# Nanobody changes against a death-on-curing toxin

An arginine projects from a helix of the target, a *Corynebacterium* death-on-curing family toxin of a type II toxin-antitoxin system, and forms a salt bridge with the starting nanobody. All structures here are computed, so every binding effect is a prediction rather than a measurement.

Target: MTGSSPQCLPVDTVIAINKQQTRGRGCLLDYGGLDAALCAPFQEFFGHRRCSSIYEEAAVVLFELATRHPFSDGNKRTAWVVAAVHLNRRGVTVVAEQSEVVELVVDVVCHRISSSDLTLWFVNHSSRL

Starting binder: QVQLVESGGGLVQAGGSLRLSCAASRSSSRHLFMGWYRQAPGKQRELVADIAQSGYTAYADSVKGRFTIARDNAKNTAYLQMNSLKPEDTAVYYCNALEIRLPVKSLWGQGTQVTVSS

Structure prediction before any mutation:
């Protein structure tokens, strides 16, 4: 089986993440919303990419998943894992304490952090693998 | 504690093939992705290919059509078939597995050298 160069994480992979994070309790409620959230970082407008860095891509997908709530449960945890996986696949790991991660995601859900500040957070808390 | 063991590297002439293997030490597999990264001297480590538990695969543009990744979930093993090798493929290849937890945990193998001579 050979694949193309992926931009978006596949919907089925993210459903599996949610099932793992919720110990099977979470259910997908909005397929279209999930698909849109996963592909949002890779949008292009007249040949121009929406995001200019992998950190901006991670920020966008975290925002979209955490705020669209495509699952019945575990949206915050799923959104974080998806963003972290995105960065790991680009050779970058996030280095932060669990309490910092929880606080960050609450700030995203409560709209207390901008997309640009979230991007900077990822820049400042990531290191090359 | 899960450990990753790579094998299959070596020296090969341009146009040749190698097959890398990466075995996880435990049958308990929560590895969302298993995959291969490579690092040439003086360069950043880059994703070569990965494969999700579901079977979904992704490849770097530079290896598409030449490399194929597969996994055997029963053996907790991933394989990278590398065909039509070029000197620019010369690098240390590292196996990677991502465990789903908070935070996401990335596991790495020791690395195996692949050298492609012209």
């Amino acid at each position: 089986m050979t694949g193309s160069s992926p931009q978006c994480l596949p919907v089925d992979t993210v459903i599996a993440i949610n099932k793992q994070q919720t110990r099977g309790r979470g259910c997908l409620l909005d397929y279209g919303g999930l698909d849109a959230a996963l592909c949002a970082p890779f949008q292009e407008f007249f040949g121009h990419r929406r995001c200019s860095s992998i950190y901006e891509e991670a920020a966008v997908v975290l925002f979209e998943l955490a705020t669209r709530h495509p699952f019945s449960d575990g949206n915050k945890r799923t959104a974080w894992v998806v963003a972290a996986v995105h960065l790991n696949r680009r050779g970058v790991t996030v280095v932060a304490e669990q309490s910092e991660v929880v606080e960050l995601v609450v700030d995203v859900v409560c709209h207390r952090i901008s997309s640009s500040d979230l991007t900077l957070w990822f820049v400042n808390h990531s290191s090359r693998l | 504690q899960v450990q990753l063991v790579e094998s299959g590297g070596g020296l090969v002439q341009a146009g040749g093939s190698l097959r890398l293997s990466c075995a996880a030490s435990r049958s308990s597999s929560r590895h969302l992705f298993m995959g291969w990264y490579r690092q040439a001297p003086g360069k950043q480590r880059e994703l070569v290919a990965d494969i999700a538990q579901s079977g979904y695969t992704a490849y770097a543009d530079s290896v598409k059509g030449r490399f194929t990744i597969a996994r055997d979930n029963a053996k907790n093993t991933a394989y990278l078939q590398m065909n039509s090798l070029k000197p620019e493929d010369t690098a240390v290849y590292y196996c990677n597995a991502l465990e789903i937890r908070l935070p996401v945990k990335s596991l790495w193998g020791q690395g195996t050298q692949v050298t492609v001579s012209s």

Numbering runs sequentially along each chain, without an antibody scheme. The arginine, target Arg89, pairs with binder Asp50 in CDR2. The binder's CDR1 rests against target Thr13, Ile17 and Val85, while CDR3 covers a hydrophobic stretch including target Trp80, Val81 and Ala84. Each variant is made from, and compared with, the baseline: the best design so far.

## R30I/G55E

Problem: Binder Arg30 in CDR1 grazes target Gln20, and Gly55 in CDR2 has no steady partner. Would R30I/G55E make predicted binding worse or better?

Solution: Neither, so the baseline stays. Ile30 still only grazes the target and Glu55 finds no partner, which probably explains the indifference.

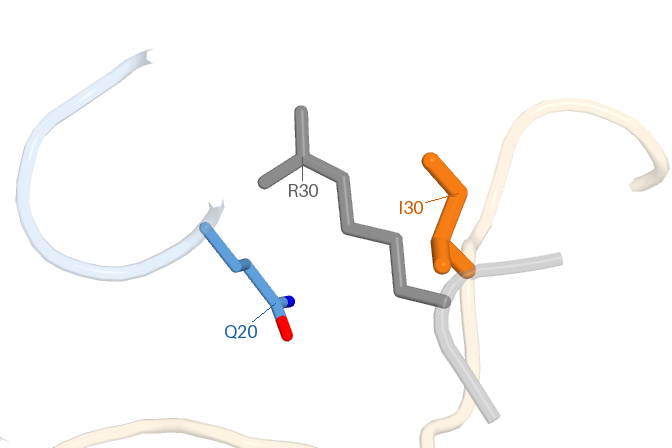
R30I beside target Gln20, with the old side chain gray, the new one orange and target residues blue. Here and below, any dashes link polar atoms that lie close in one sampled model; the description keeps to bonds found in a majority of the models.

## D50N/R101Q/S106R

Problem: Binder Asp50 pairs with target Arg89. In CDR3, Arg101 brushes target Gln21 and Val81, and Ser106 brushes target Asn88. With D50N/R101Q/S106R, is modeled binding tightened or loosened?

Solution: Loosened, by the look of it, and no reliable pose emerges. Neutral asparagine cannot keep the salt bridge, a plausible cause, though no change is isolated.

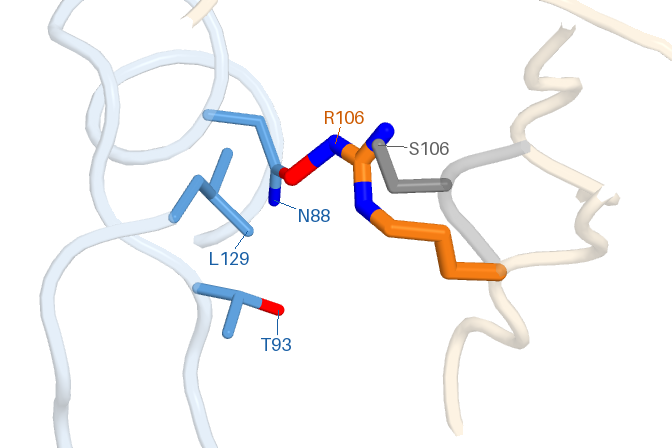
S106R with target Asn88, Thr93 and Leu129.

## L102I

Problem: Binder Leu102 in CDR3 lies against target Trp80. Does L102I strengthen predicted binding?

Solution: No, it stays about the same, and leucine remains. Ile102 keeps target Trp80 and adds Gln98 and Val101, so extra contacts need not mean a gain.

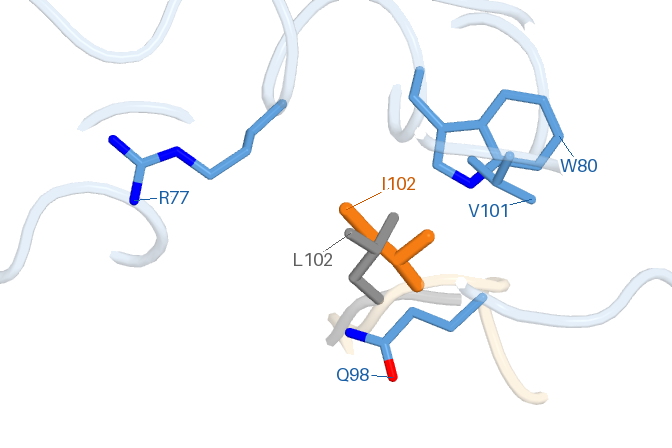
L102I with target Arg77, Trp80, Gln98 and Val101.

## S54T

Problem: Binder Ser54 in CDR2 just reaches target Thr13. True or false: S54T would cost some predicted binding.

Solution: False; the computed gain is large, and this variant becomes the baseline. Thr54 packs against target Asp12 and the pose shifts, bringing binder Leu32 onto target Val85 and binder Pro103 onto target Trp80. Threonine keeps the hydroxyl and adds a methyl group, which may seat the loops more snugly.

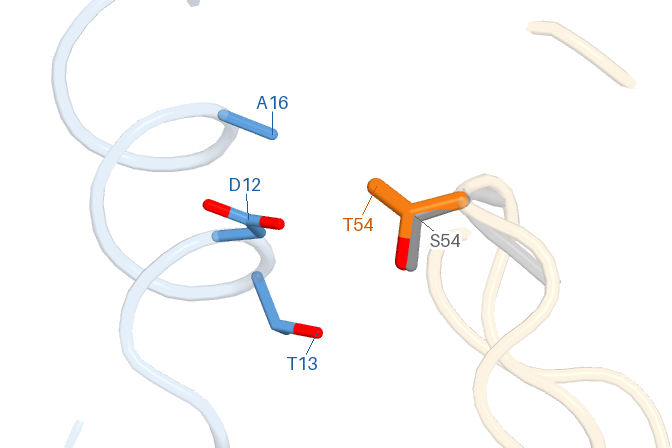
S54T with target Asp12, Thr13 and Ala16.

## Y56R/I100V

Problem: Binder Tyr56 in CDR2 rests on target Pro10, and Ile100 in CDR3 on target Ile17, Gln20 and Val81. Would Y56R/I100V make predicted binding worse or better?

Solution: Far worse, with no dependable pose. Removing a ring from the proline and shortening a hydrophobic side chain could each weaken packing.

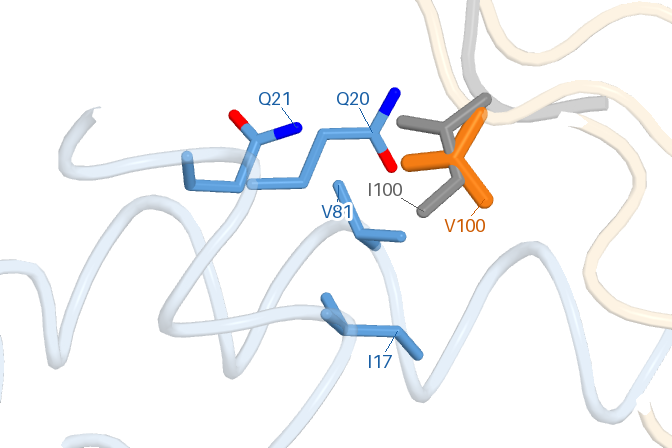
I100V with target Ile17, Gln20, Gln21 and Val81.

## F33Y/Y56H

Problem: Binder Phe33 in CDR1 contacts target Leu9, Thr13, Val85 and Arg89, while binder Tyr56 covers target Pro10. With F33Y/Y56H, is modeled binding tightened or loosened?

Solution: Tightened, it appears, and both changes carry forward. Tyr33 retains most of the packing. His56 stays on the proline and hydrogen-bonds to target Asp12, as binder Thr54 now does too. These bonds to the carboxylate may explain the gain, but neither change can be credited alone.

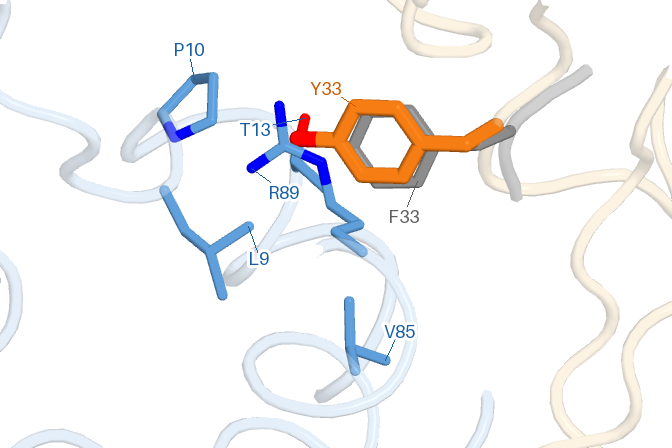
F33Y with target Leu9, Thr13, Val85 and Arg89.

## H56Q/P103S

Problem: Binder His56 engages target Pro10 and Asp12, and Pro103 in CDR3 meets target Trp80, Val81 and Ala84. Does H56Q/P103S strengthen predicted binding?

Solution: No, it gets weaker. Gln56 keeps target Pro10, but binder positions 54 and 56 both lose their hydrogen bonds to target Asp12, and Ser103 makes no lasting contact. These losses seem to outweigh a new bond from binder Ile100's backbone to target Gln20.

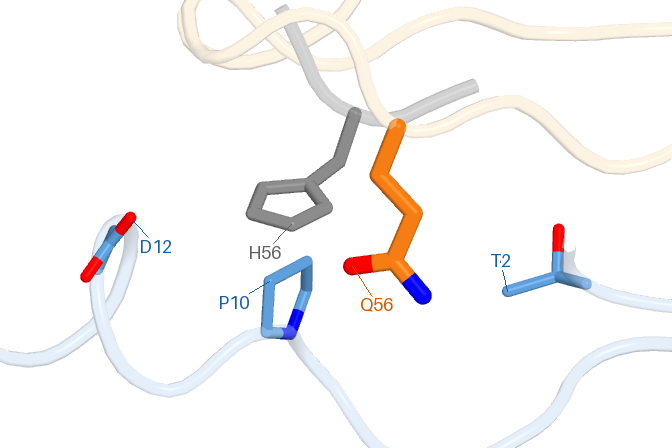
H56Q with target Thr2, Pro10 and Asp12.

## R30I/A52S/L98I

Problem: Binder Arg30 now has no steady partner, Ala52 in CDR2 skims target Thr13, and Leu98 in CDR3 leans on target Asn88. True or false: R30I/A52S/L98I would cost some predicted binding.

Solution: False; predicted binding improves, and all three join the baseline. Ile30 packs against target Gln20, Ser52 hydrogen-bonds to target Thr13, and Ile98 reaches target Arg89 as well as Asn88, although binder Pro103 loses its packing. The small added hydroxyl and the new packing may both contribute.

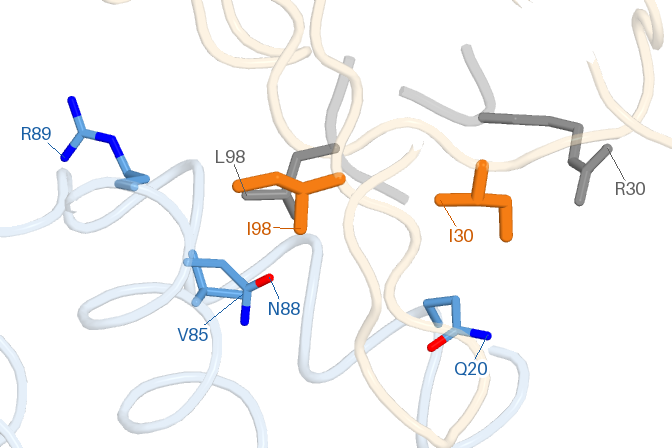
L98I and R30I with target Gln20, Val85, Asn88 and Arg89.

## L32F/S52H/I100F

Problem: Binder Leu32 in CDR1 spans target Thr13, Ile17 and Val85. Binder Ser52 bonds to target Thr13, and binder Ile100 sits against target Ile17, Gln20 and Val81. Would L32F/S52H/I100F make predicted binding worse or better?

Solution: Far worse, and the binder cannot be placed with confidence. Three new rings probably crowd the target's helices.

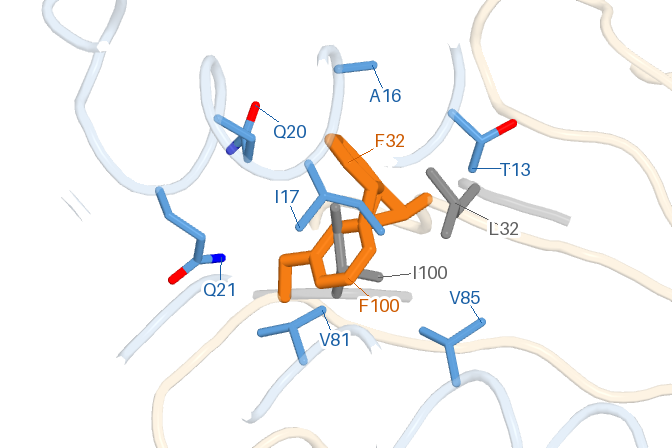
I100F and L32F with target Thr13, Ile17, Gln20, Val81 and Val85.

## L32F/Q53V/P103K

Problem: Binder Leu32 touches target Thr13, Ile17 and Val85, Gln53 in CDR2 grazes target Ala16, and binder Pro103 lacks a steady contact. With L32F/Q53V/P103K, is modeled binding tightened or loosened?

Solution: Seemingly neither, so the baseline stays. Phe32 settles on target Ala16, Ile17 and Gln20, while Val53 and Lys103 only brush the target. Binder Tyr37 loses its hydrogen bond to target Asn88's backbone, but binder Ile100's backbone gains one to target Gln20; such trades may cancel.

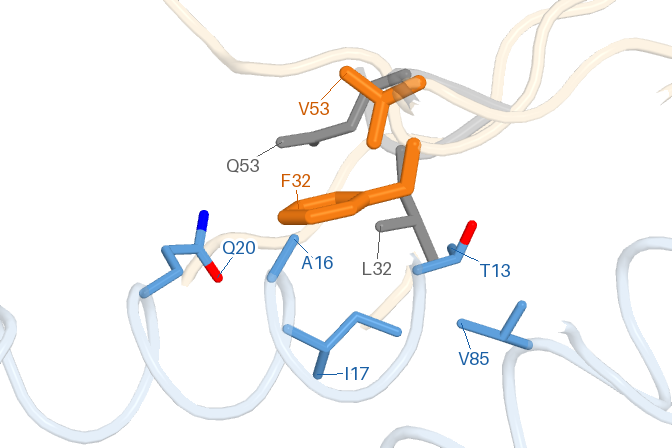
L32F and Q53V with target Thr13, Ala16, Ile17 and Gln20.

## H56V/I98K/L102T

Problem: Binder His56 engages target Pro10 and Asp12, binder Ile98 lies on target Asn88 and Arg89, and binder Leu102 skims target Gln21, Trp80 and Val81. Does H56V/I98K/L102T strengthen predicted binding?

Solution: No, it gets much weaker, leaving no trustworthy pose. Valine's side chain cannot hydrogen-bond to target Asp12, and lysine would bring positive charge near target Arg89. Either could be responsible.

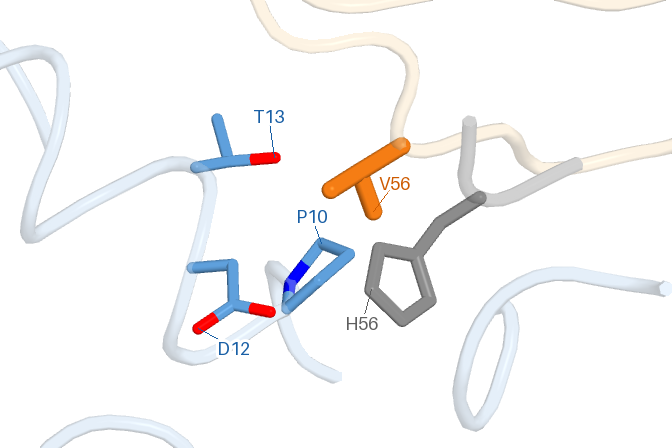
H56V with target Pro10, Asp12 and Thr13.

## L32F

Problem: Binder Leu32 bridges target Thr13, Ile17 and Val85. True or false: L32F alone would cost some predicted binding.

Solution: True, the model loses binding. Phe32 keeps target Ile17 but trades Thr13 and Val85 for Ala16 and Gln20, and binder Tyr33 loses target Thr13. Leucine apparently fits between the helices better than the ring.

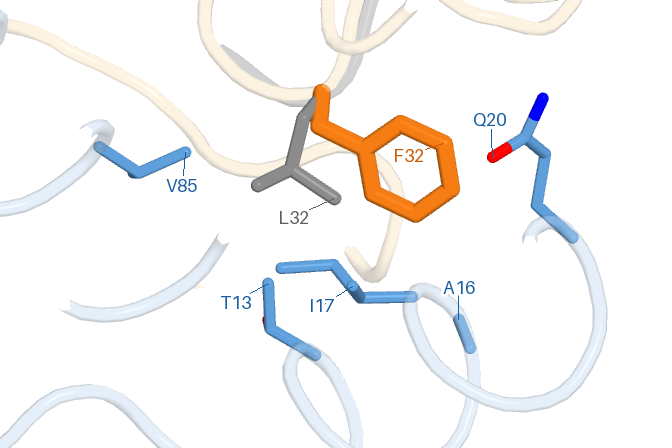
L32F with target Thr13, Ala16, Ile17, Gln20 and Val85.

## Y33W/S52L/A58P

Problem: Binder Tyr33 contacts target Leu9, Thr13, Val85 and Arg89. In CDR2, Ser52 bonds to target Thr13 and Ala58 grazes target Arg89. Would Y33W/S52L/A58P make predicted binding worse or better?

Solution: Far worse. The new residues keep the same neighbors, but Leu52 lacks the hydrogen bond and the pose shifts. Binder Leu32 leaves target Thr13 and Val85, and binder Tyr37 loses its bond to target Arg89's backbone. Added bulk may displace the binder, and proline may also strain the backbone.

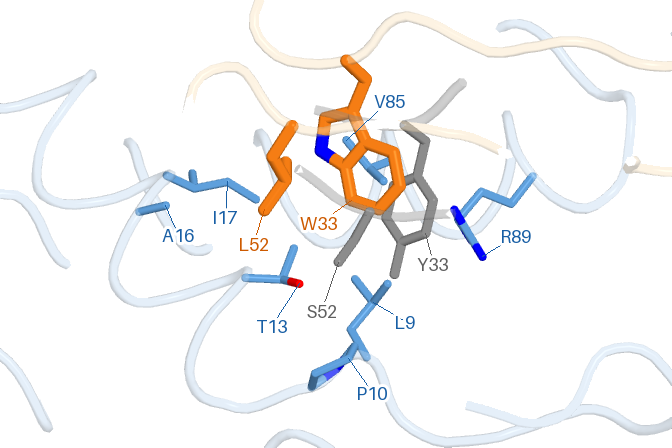
Y33W and S52L with target Leu9, Thr13, Val85 and Arg89.

## Y33R/I98V/S106F

Problem: Binder Tyr33 meets target Leu9, Thr13, Val85 and Arg89. Binder Ile98 lies on target Arg89 and Asn88, and binder Ser106 hydrogen-bonds to the latter. With Y33R/I98V/S106F, is modeled binding tightened or loosened?

Solution: Greatly loosened, by the look of it, with no reliable placement. Repulsion from target Arg89, reduced packing and loss of the serine hydroxyl are all possible causes.

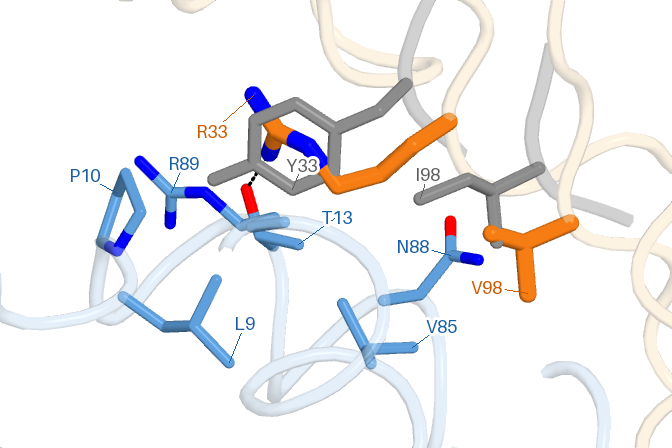
Y33R and I98V with target Thr13, Val85, Asn88 and Arg89.

## L32F/P103K

Problem: Binder Leu32 contacts target Thr13, Ile17 and Val85, while binder Pro103 has no regular partner. Does L32F/P103K strengthen predicted binding?

Solution: No, it gets weaker. Phe32 again moves to target Ala16 and Gln20, the likely cost, and Lys103 only grazes target Ala96. Since L32F/Q53V/P103K matches the baseline, Q53V seems to compensate, although its faint contact does not explain how.

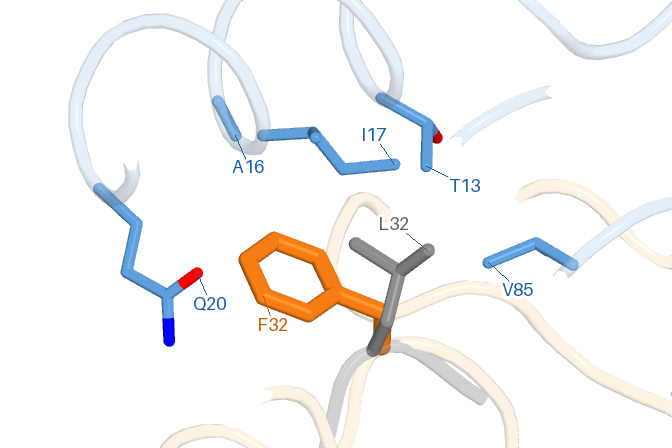
L32F among target Thr13, Ala16, Ile17, Gln20 and Val85.

## A58Y/L102G

Problem: Binder Ala58 brushes target Arg89, and binder Leu102 brushes target Gln21, Trp80 and Val81. True or false: A58Y/L102G would cost some predicted binding.

Solution: False; predicted binding is about the same, and the baseline stays. Tyr58 reaches target Ser5 and Pro6, while Gly102 makes no steady contact. Either both changes matter little or they offset each other.

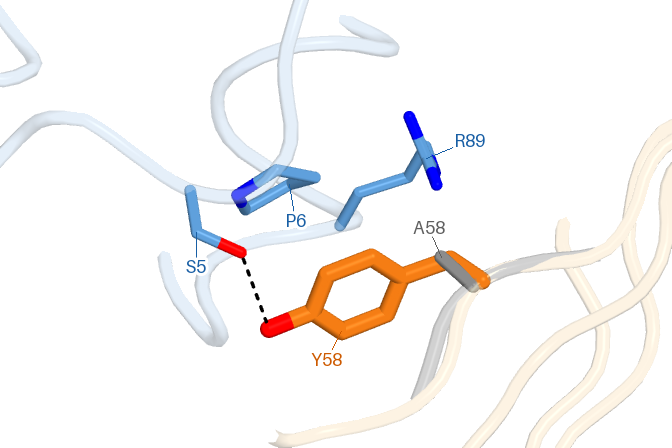
A58Y with target Ser5, Pro6 and Arg89.

## S52G/I98W

Problem: Binder Ser52 hydrogen-bonds to target Thr13, and binder Ile98 nestles against target Asn88 and Arg89. Would S52G/I98W make predicted binding worse or better?

Solution: Far worse, and no convincing pose remains. Glycine gives up the bonding hydroxyl, and tryptophan may be too large for the space isoleucine fills. Their effects cannot be separated here.

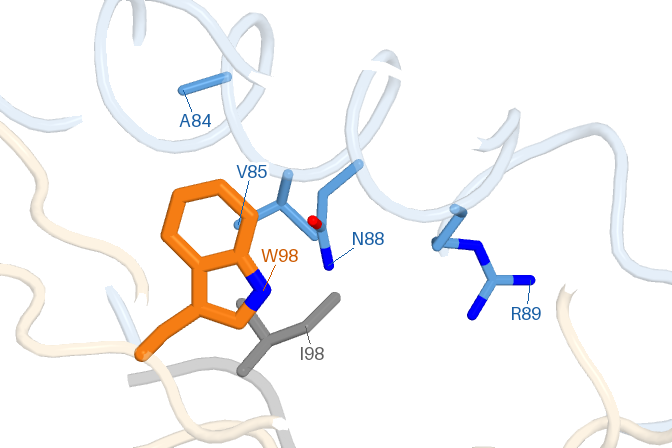
I98W with target Ala84, Val85, Asn88 and Arg89.

## A58Y

Problem: Binder Ala58 scarcely reaches target Arg89. With A58Y alone, is modeled binding tightened or loosened?

Solution: Seemingly neither, so alanine remains. Tyr58 rests on target Ser5, near the chain's start, to no evident benefit. The similar result with A58Y/L102G suggests that binder Leu102 also contributes little.

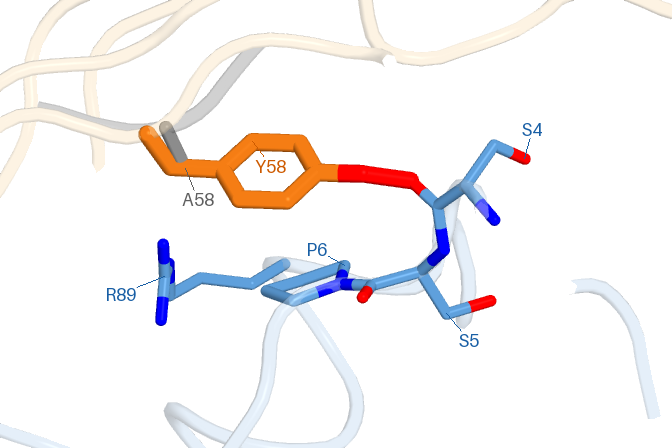
A58Y with target Ser4, Ser5, Pro6 and Arg89.

## The final design

The best design carries R30I/F33Y/A52S/S54T/Y56H/L98I. It is predicted to bind far better than the starting nanobody, with a confidently modeled interface.

Final binder: QVQLVESGGGLVQAGGSLRLSCAASRSSSIHLYMGWYRQAPGKQRELVADISQTGHTAYADSVKGRFTIARDNAKNTAYLQMNSLKPEDTAVYYCNAIEIRLPVKSLWGQGTQVTVSS

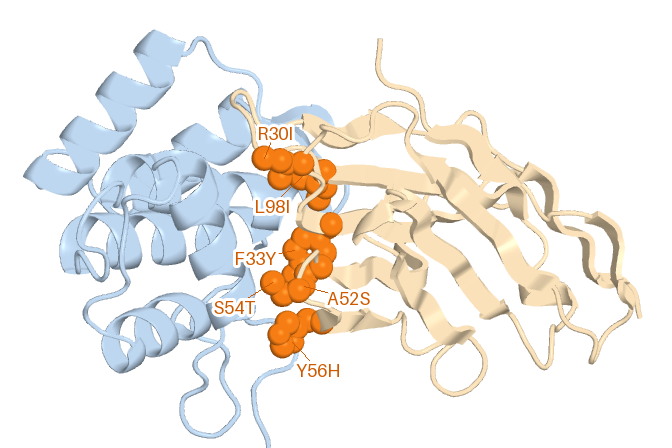
The whole final complex, with the target pale blue, the binder pale orange and the side chains that differ from the start as orange spheres.

## What this target wants from a binder

Around target Asp12 and Thr13, the predictions favor hydrogen-bonding side chains in CDR2: a small Ser52, a branched Thr54, and His56, whose ring also covers target Pro10. S54T is the only gain traced to a single change.

Across the target's helices, they favor medium-sized aliphatic side chains at binder Leu32, Ile98 and Ile100, supported by Ile30, Val104 and an aromatic Tyr33. Target Arg89 appears to want the negative charge of binder Asp50, with the hydroxyls of binder Tyr37 and Ser106 bonding around target Asn88.

The predictions argue against extra bulk at binder positions 32, 33, 52, 98 and 100, positive charge near target Arg89, and losing the CDR2 hydrogen bonds, although most of this evidence comes from combined changes. Binder positions 58 and 102 tolerate some very different side chains, but neither yields a predicted gain.